Point mutations in a minibinder against a Katanobacteria four helix bundle protein

A serine set among valines and alanines marks the middle of the binding site on the target, a four helix bundle protein from Katanobacteria. The binder has 64 residues, arranged as two helices joined by a short loop. All structures and effects on binding described here are computed from a model of the interface, and none is measured.

Target sequence: MLSRQDQLVERLTKFALDCANLLKSLSLTEQNKIYGKQLVRSSSSIGANYVEATVASSKKEFANCVNIARREAKESLYWLNLLRKVSNSTDFIDLVDESEQILRILSAMVKTSKLE

Starting binder: MSRAEKIAKRLAKLEKEFQKAADNIKEVSSKLIDSNSDDDQKALEEAVQRLLALAKEIRKVRKQ

Predicted starting complex, target first:
């Protein structure tokens, strides 16, 4: 029933919420608070920028919005790996994997939009 | 008012609401960063659903 675009929006939203939920389970160290705040900002920005891409009126605007989403996915992966290291928790493994998949998807979209 | 003018006016209104919804996501995300409560997480999900609904409507109107 959902379009491919809508399915990706749902996936990006879930990713951001999963990141936020996992942070609630961590101890409130200064590192967890600092890195966690960055992760919440970057992960929620992925979906926001992708939705903006879905209403783009040109191929150039679409590519620009998706590229911003891609950079936010890359930043989210960076913060997730830092949080995994400082927390010594396996709970981040699934989110790291999902962030890598999201990054690959968005990177492919950017590459395809530039070939046109 | 012509059909083209009605469509253009409808799109302008929707794009304005879309920008407002996008700005709201930034505000809600900022609150989530500060507190990360269950209510803040629900607010983020609702803000994204609002933005998605507006995007669908914009795409629908543009096809007219």
């Amino acid at each position: 029933m959902l379009s491919r675009q809508d399915q990706l929006v749902e996936r990006l939203t879930k990713f951001a919420l999963d990141c936020a939920n996992l942070l609630k389970s961590l101890s409130l160290t200064e590192q967890n608070k600092i890195y966690g705040k960055q992760l919440v900002r970057s992960s929620s920005s992925i979906g926001a920028n992708y939705v903006e891409a879905t209403v783009a009126s040109s191929k150039k605007e679409f590519a620009n919005c998706v590229n911003i989403a891609r950079r936010e996915a890359k930043e989210s992966l960076y913060w997730l790996n830092l949080l995994r290291k400082v927390s010594n928790s396996t709970d981040f493994i699934d989110l790291v994997d999902e962030s890598e998949q999201i990054l690959r998807i968005l990177s492919a979209m950017v590459k395809t939009s530039k070939l046109e | 008012m012509s059909r083209a003018e009605k469509i253009a006016k409808r799109l302008a209104k929707l794009e304005k609401e879309f920008q407002k919804a996008a700005d709201n996501i930034k505000e809600v995300s900022s609150k989530l960063i500060d507190s990360n409560s269950d209510d803040d997480q629900k607010a983020l999900e609702e803000a994204v659903q609002r933005l998605l609904a507006l995007a669908k409507e914009i795409r629908k109107v543009r096809k007219q």

Each step makes one binder mutation in the working design, meaning the best design so far, and is judged against it.

Step 1. Q41→R changes a glutamine early in binder helix 2 that rests against target A20 and N21. Swapping in arginine is predicted to leave an equally good binder, and the mutation is not kept. The arginine lies against target L17 instead, apparently trading one modest contact for another.

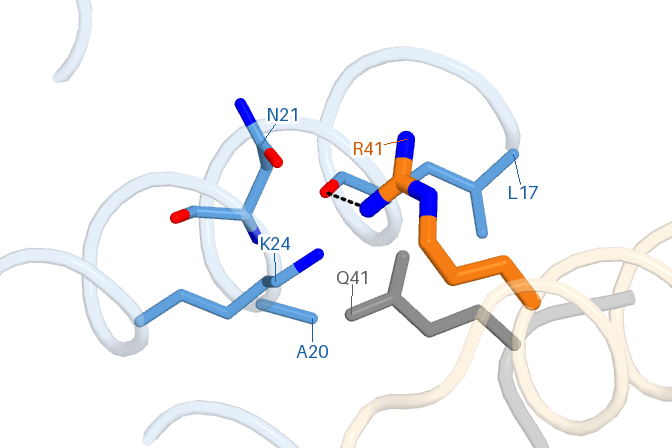
Q41→R near target L17, A20, N21 and K24, with the old side chain in gray, the new one in orange and target residues in blue. Each close-up shows one of several predicted models, with close polar atoms joined by dashes; the discussion ignores those that don't recur across predictions.

Step 2. A55→V enlarges a helix 2 alanine that only grazes target V51, T54 and V55. Predicted affinity is compromised, so alanine stays. The mutant cannot be placed reliably on the target, leaving no contacts to interpret, though the space may be too tight for a branched side chain.

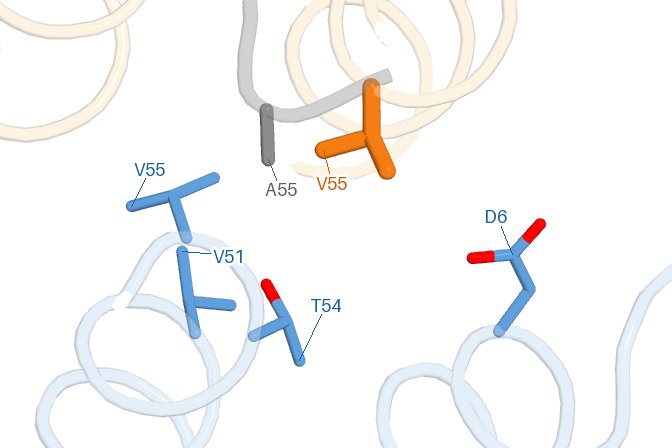
A55→V with target D6, V51, T54 and V55.

Step 3. D38→N removes the charge from a helix 2 aspartate that forms a salt bridge with target K24. With asparagine in place, the modelled binder appears to match the working design, which stays as it is. A hydrogen bond to target K24 replaces the salt bridge, suggesting that a neutral polar partner serves this lysine about as well.

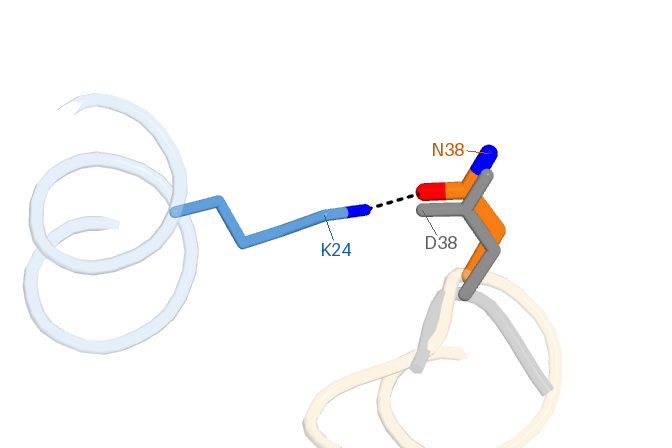
D38→N beside target K24.

Step 4. Q41→H puts a polar ring where the binder's glutamine meets target A20 and N21. The swap is expected to leave binding about as strong, and glutamine is retained. Histidine keeps both contacts and also reaches target K24, an addition that seems to be worth little.

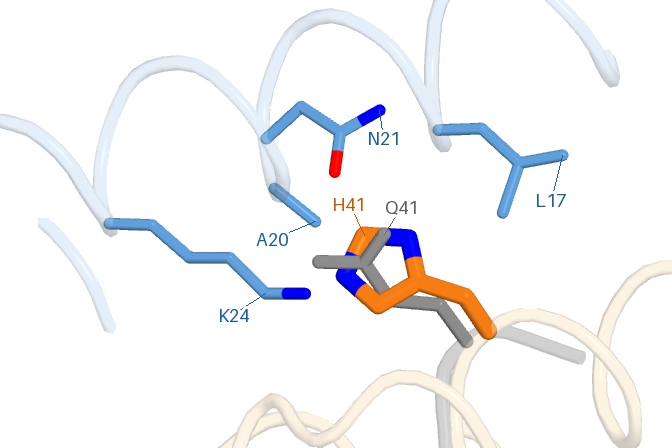
Q41→H among target L17, A20, N21 and K24.

Step 5. K6→R alters a lysine early in helix 1 that has no consistent contact with the target. Computed affinity is essentially unaltered, and the mutation is dropped. Arginine finds no lasting partner either, as might be expected of an exchange that conserves charge away from the interface.

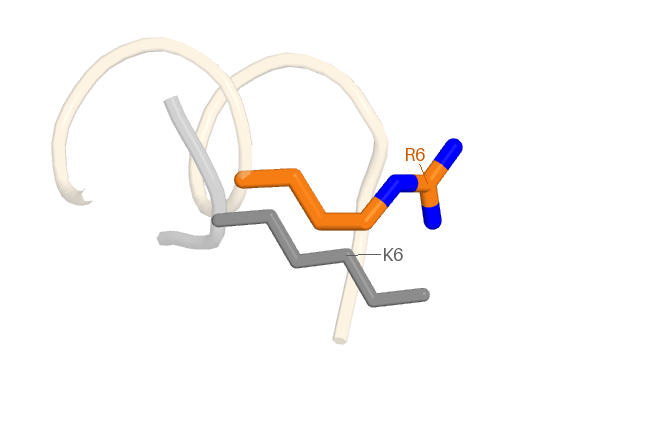
K6→R, with no target residue near enough to be drawn.

Step 6. E15→F replaces a helix 1 glutamate that makes no stable contact with the target. With phenylalanine in place, the binder is predicted to outbind the working design, and the mutation is carried forward. The ring settles on target V55, and binder R62 gains a hydrogen bond to the backbone of target A56. Binder F18 and I58 already touch that valine, so the new ring probably buries more of its nonpolar surface.

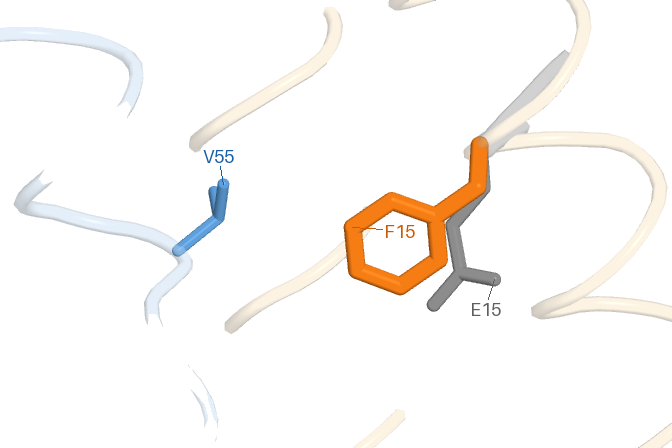
E15→F beside target V55.

Step 7. N36→F changes the binder's loop asparagine, which hydrogen bonds to the backbone of target A20 and meets target K24 through packing and a backbone hydrogen bond. Swapping in phenylalanine gives a weaker predicted binder, so asparagine stays. The ring touches target A20, L23 and K24, but in this setting its packing apparently does not repay the lost hydrogen bonds.

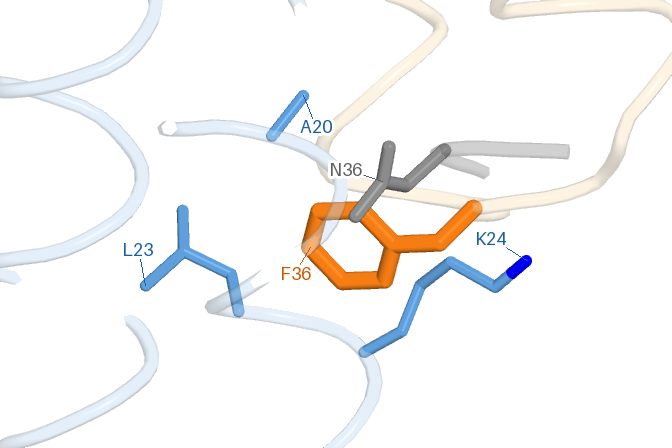
N36→F with target A20, L23 and K24.

Step 8. I33→Y replaces an isoleucine late in helix 1 that lies against target K37 and V40. Predicted affinity is about the same, and the mutation is not adopted. Tyrosine keeps those contacts, extends to target L23, K33 and G36, and hydrogen bonds to the backbone of target K33. Losses elsewhere may cancel the gain: binder D38 and R59 lose their salt bridges to target K24 and D6, and binder V48 leaves target T13.

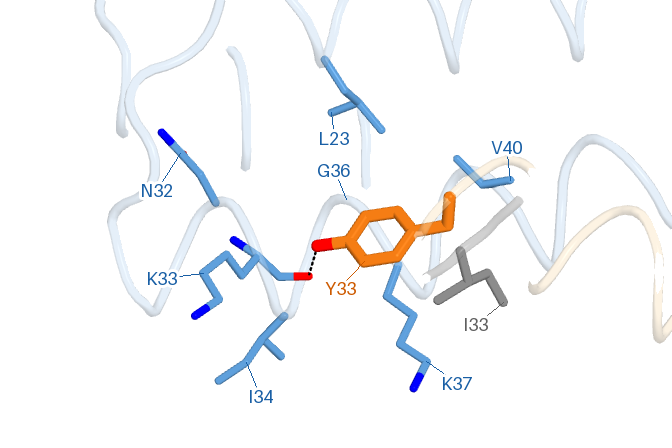
I33→Y among target L23, K33, G36, K37 and V40.

Step 9. L32→V shortens a helix 1 leucine that sits on target A20 and V40. With valine in place, the modelled binder falls far short of the working design, and leucine is kept. Valine still touches target V40 but no longer reaches A20. Binder S29 and I33 pick up contacts nearby, yet these seem a poor substitute for a side chain long enough to span both target residues.

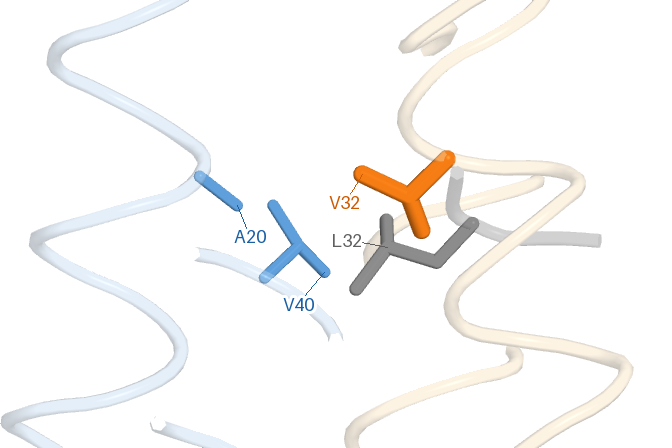
L32→V with target A20 and V40.

Step 10. I58→V removes one carbon from a helix 2 isoleucine that contacts target V55. The swap is predicted to leave a much weaker binder and is discarded. Valine still touches target V55, while binder R59 stops packing against target T54 and binder Q41 gains a hydrogen bond to target N21. Looser packing at this end of the site is plausible, but the contacts do not explain so large a loss.

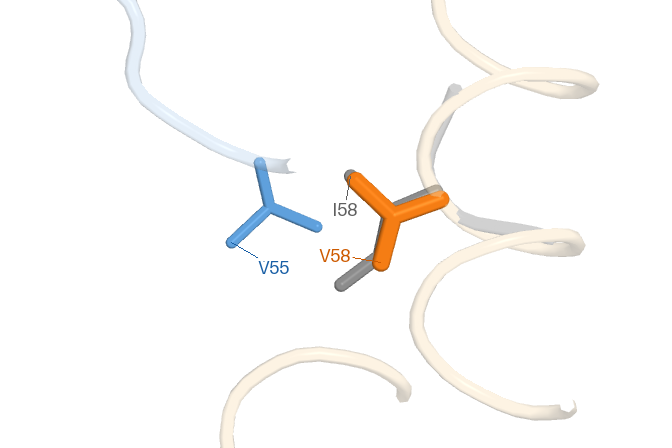
I58→V beside target V55.

Step 11. R62→S changes an arginine near the end of helix 2 that hydrogen bonds to the backbone of target V55 and A56. Computed affinity is severely compromised, so arginine stays. No dependable arrangement of the complex emerges. Serine is probably too short to reach the backbone carbonyls at the end of the target helix, which are natural partners for a long, positively charged donor.

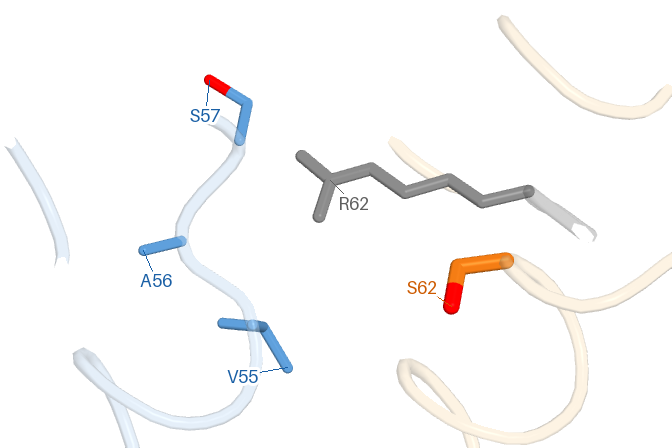
R62→S near target V55, A56 and S57.

Step 12. N36→D puts a negative charge on the loop residue that bonds to the backbone of target A20 and lies against target K24. With aspartate in place, the binder is predicted to underperform the working design by a wide margin, and the mutation is rejected. Aspartate only brushes target K24. The interface also shifts, making some new contacts but breaking the hydrogen bond from binder S29 to target S44 and the salt bridge from binder D38 to target K24. Aspartate cannot donate a hydrogen bond to a carbonyl and offers no nonpolar packing in exchange, which likely unseats the loop.

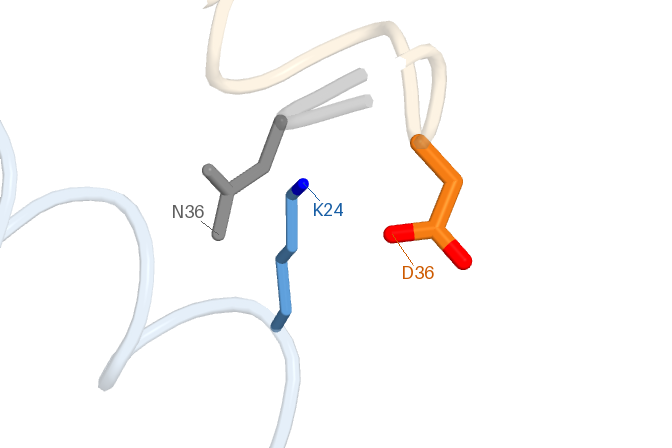
N36→D near target K24, with the old binder laid onto the new pose.

Step 13. I33→Q places a polar side chain where the binder's isoleucine meets target K37 and V40. Swapping in glutamine is predicted to give a much stronger binder, which becomes the working design. Glutamine keeps both contacts and adds target R41, and binder D34 forms a salt bridge with target K37, although binder V48 loses touch with target T13. A flexible, neutral amide probably suits this basic patch, lying along the lysine and arginine stems while tolerating their charged tips.

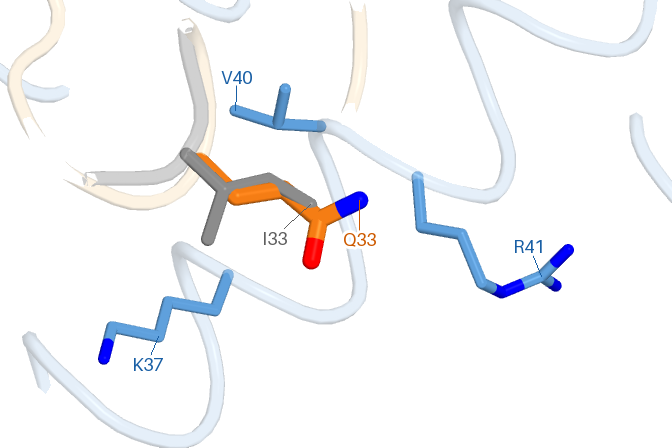
I33→Q with target K37, V40 and R41.

Step 14. F15→Q replaces the helix 1 ring that covers target V55. Predicted affinity is sharply reduced, and phenylalanine is retained. Glutamine, like the original glutamate, makes no lasting contact with the target. The benefit at step 6 therefore seems to come from the nonpolar ring and not from removing a negative charge.

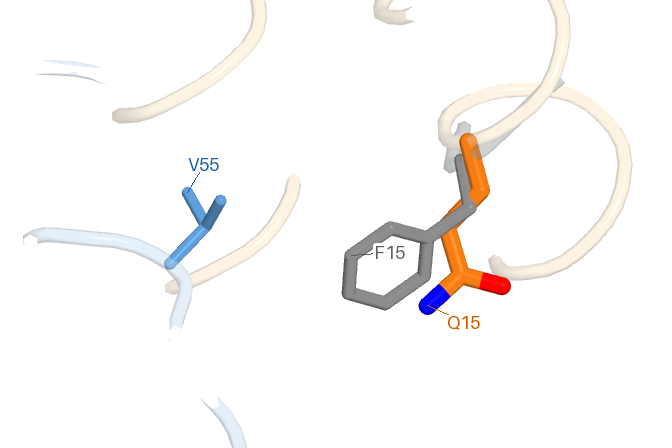
F15→Q beside target V55.

Step 15. Q41→F changes the helix 2 glutamine, which now touches target L17 and A20 and hydrogen bonds to target N21. With phenylalanine in place, the modelled binder trails far behind the working design, so glutamine stays. The ring contacts target L17, A20, N21 and K24, but the hydrogen bond is gone, and binder I25, Q33 and D34 lose their respective contacts with target A48, R41 and K37. Arginine and histidine are tolerated here, albeit in the starting design, so the trouble may be a bulky ring with no polar group.

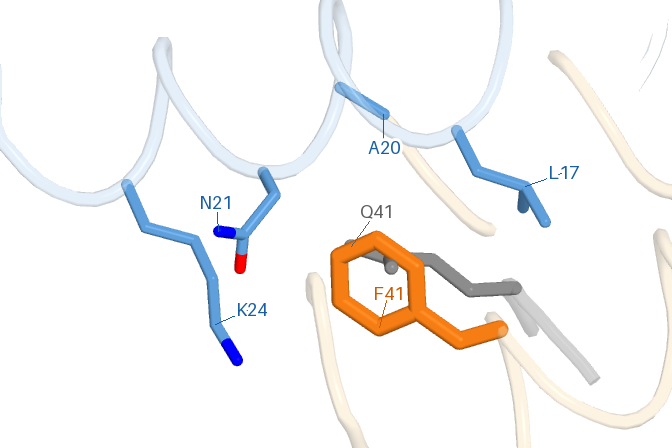
Q41→F among target L17, A20, N21 and K24.

Step 16. Q33→D puts a short acidic residue where the binder's glutamine lies across target K37, V40 and R41. The swap is expected to leave a far weaker binder and is not kept. Aspartate touches only target K37, hydrogen bonding to its backbone, and binder D34 loses its salt bridge to that lysine. Isoleucine, tyrosine and glutamine all reach target V40, so reach appears to matter more here than a complementary charge.

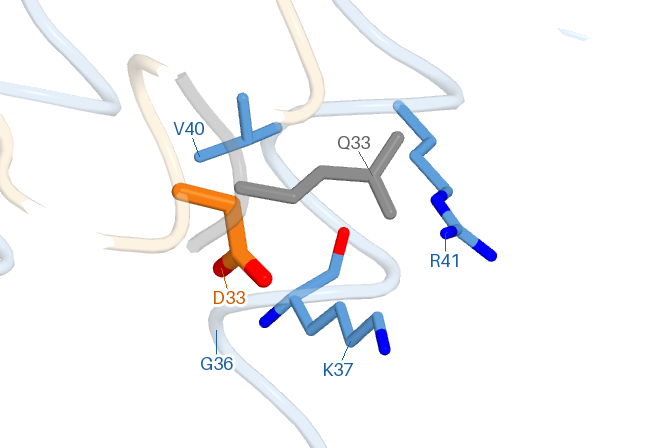
Q33→D with target G36, K37, V40 and R41.

Step 17. N36→F again replaces the loop asparagine, which still bonds to the backbone of target A20 and contacts target K24. Predicted affinity is improved, and the mutation is kept. The ring lies against target L23, K24, G36 and V40, of which G36 and V40 are not contacted at step 7, and binder V48 regains target T13. The two backgrounds differ only at binder position 33, so glutamine there probably lets the ring settle into a nonpolar patch that isoleucine obstructs.

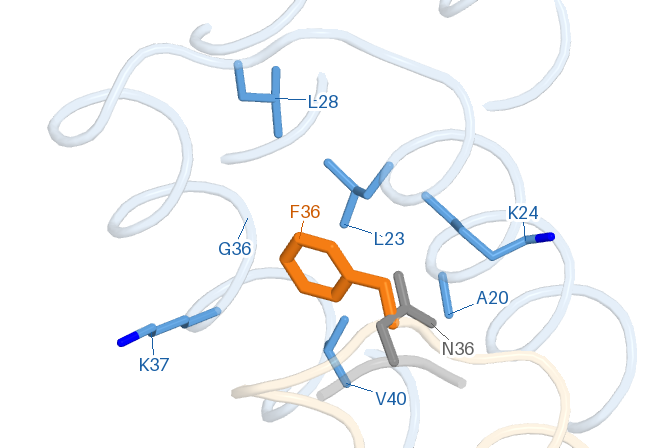
N36→F among target A20, L23, K24, L28, G36, K37 and V40.

The best design overall carries E15→F + I33→Q + N36→F and is predicted to bind far better than the starting binder.

Final binder: MSRAEKIAKRLAKLFKEFQKAADNIKEVSSKLQDSFSDDDQKALEEAVQRLLALAKEIRKVRKQ

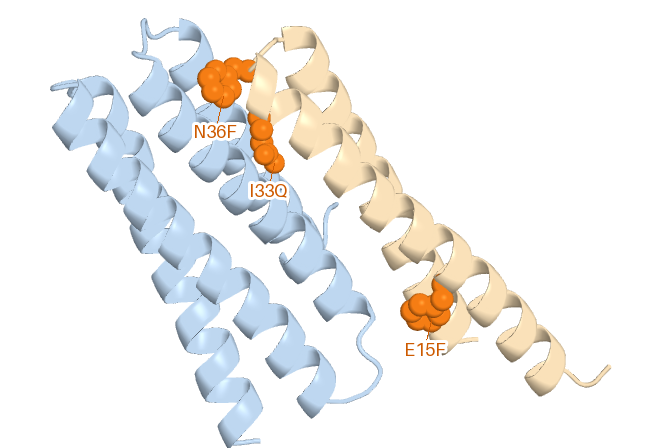
The final complex, with the target in pale blue, the binder in pale orange and the side chains that differ from the start as orange spheres.

The predictions favor a binder that grips both ends of this long helical site. At one end, target V55 is best surrounded by large nonpolar side chains at binder positions 15, 18 and 58, with a small alanine at binder position 55. Binder R62 supplies a long donor to the backbone of target V55 and A56. Binder K56 and R59 pair with target D6, and in the middle binder S29 bonds to target S44 amid packing from binder I25, L44, V48 and L51, though none of these positions is tested by mutation.

At the other end, the predictions favor leucine at binder position 32 to span target A20 and V40, and glutamine at position 33 to lie along target K37, V40 and R41. Phenylalanine at binder position 36 is preferred alongside that glutamine, whereas asparagine does better alongside isoleucine. Binder positions 38 and 41 accept the polar alternatives tried. The changes to avoid on the binder are shortening residue 32, 58 or 62, enlarging residue 55 to valine, and placing a polar residue at 15, aspartate at 33 or 36, or phenylalanine at 41.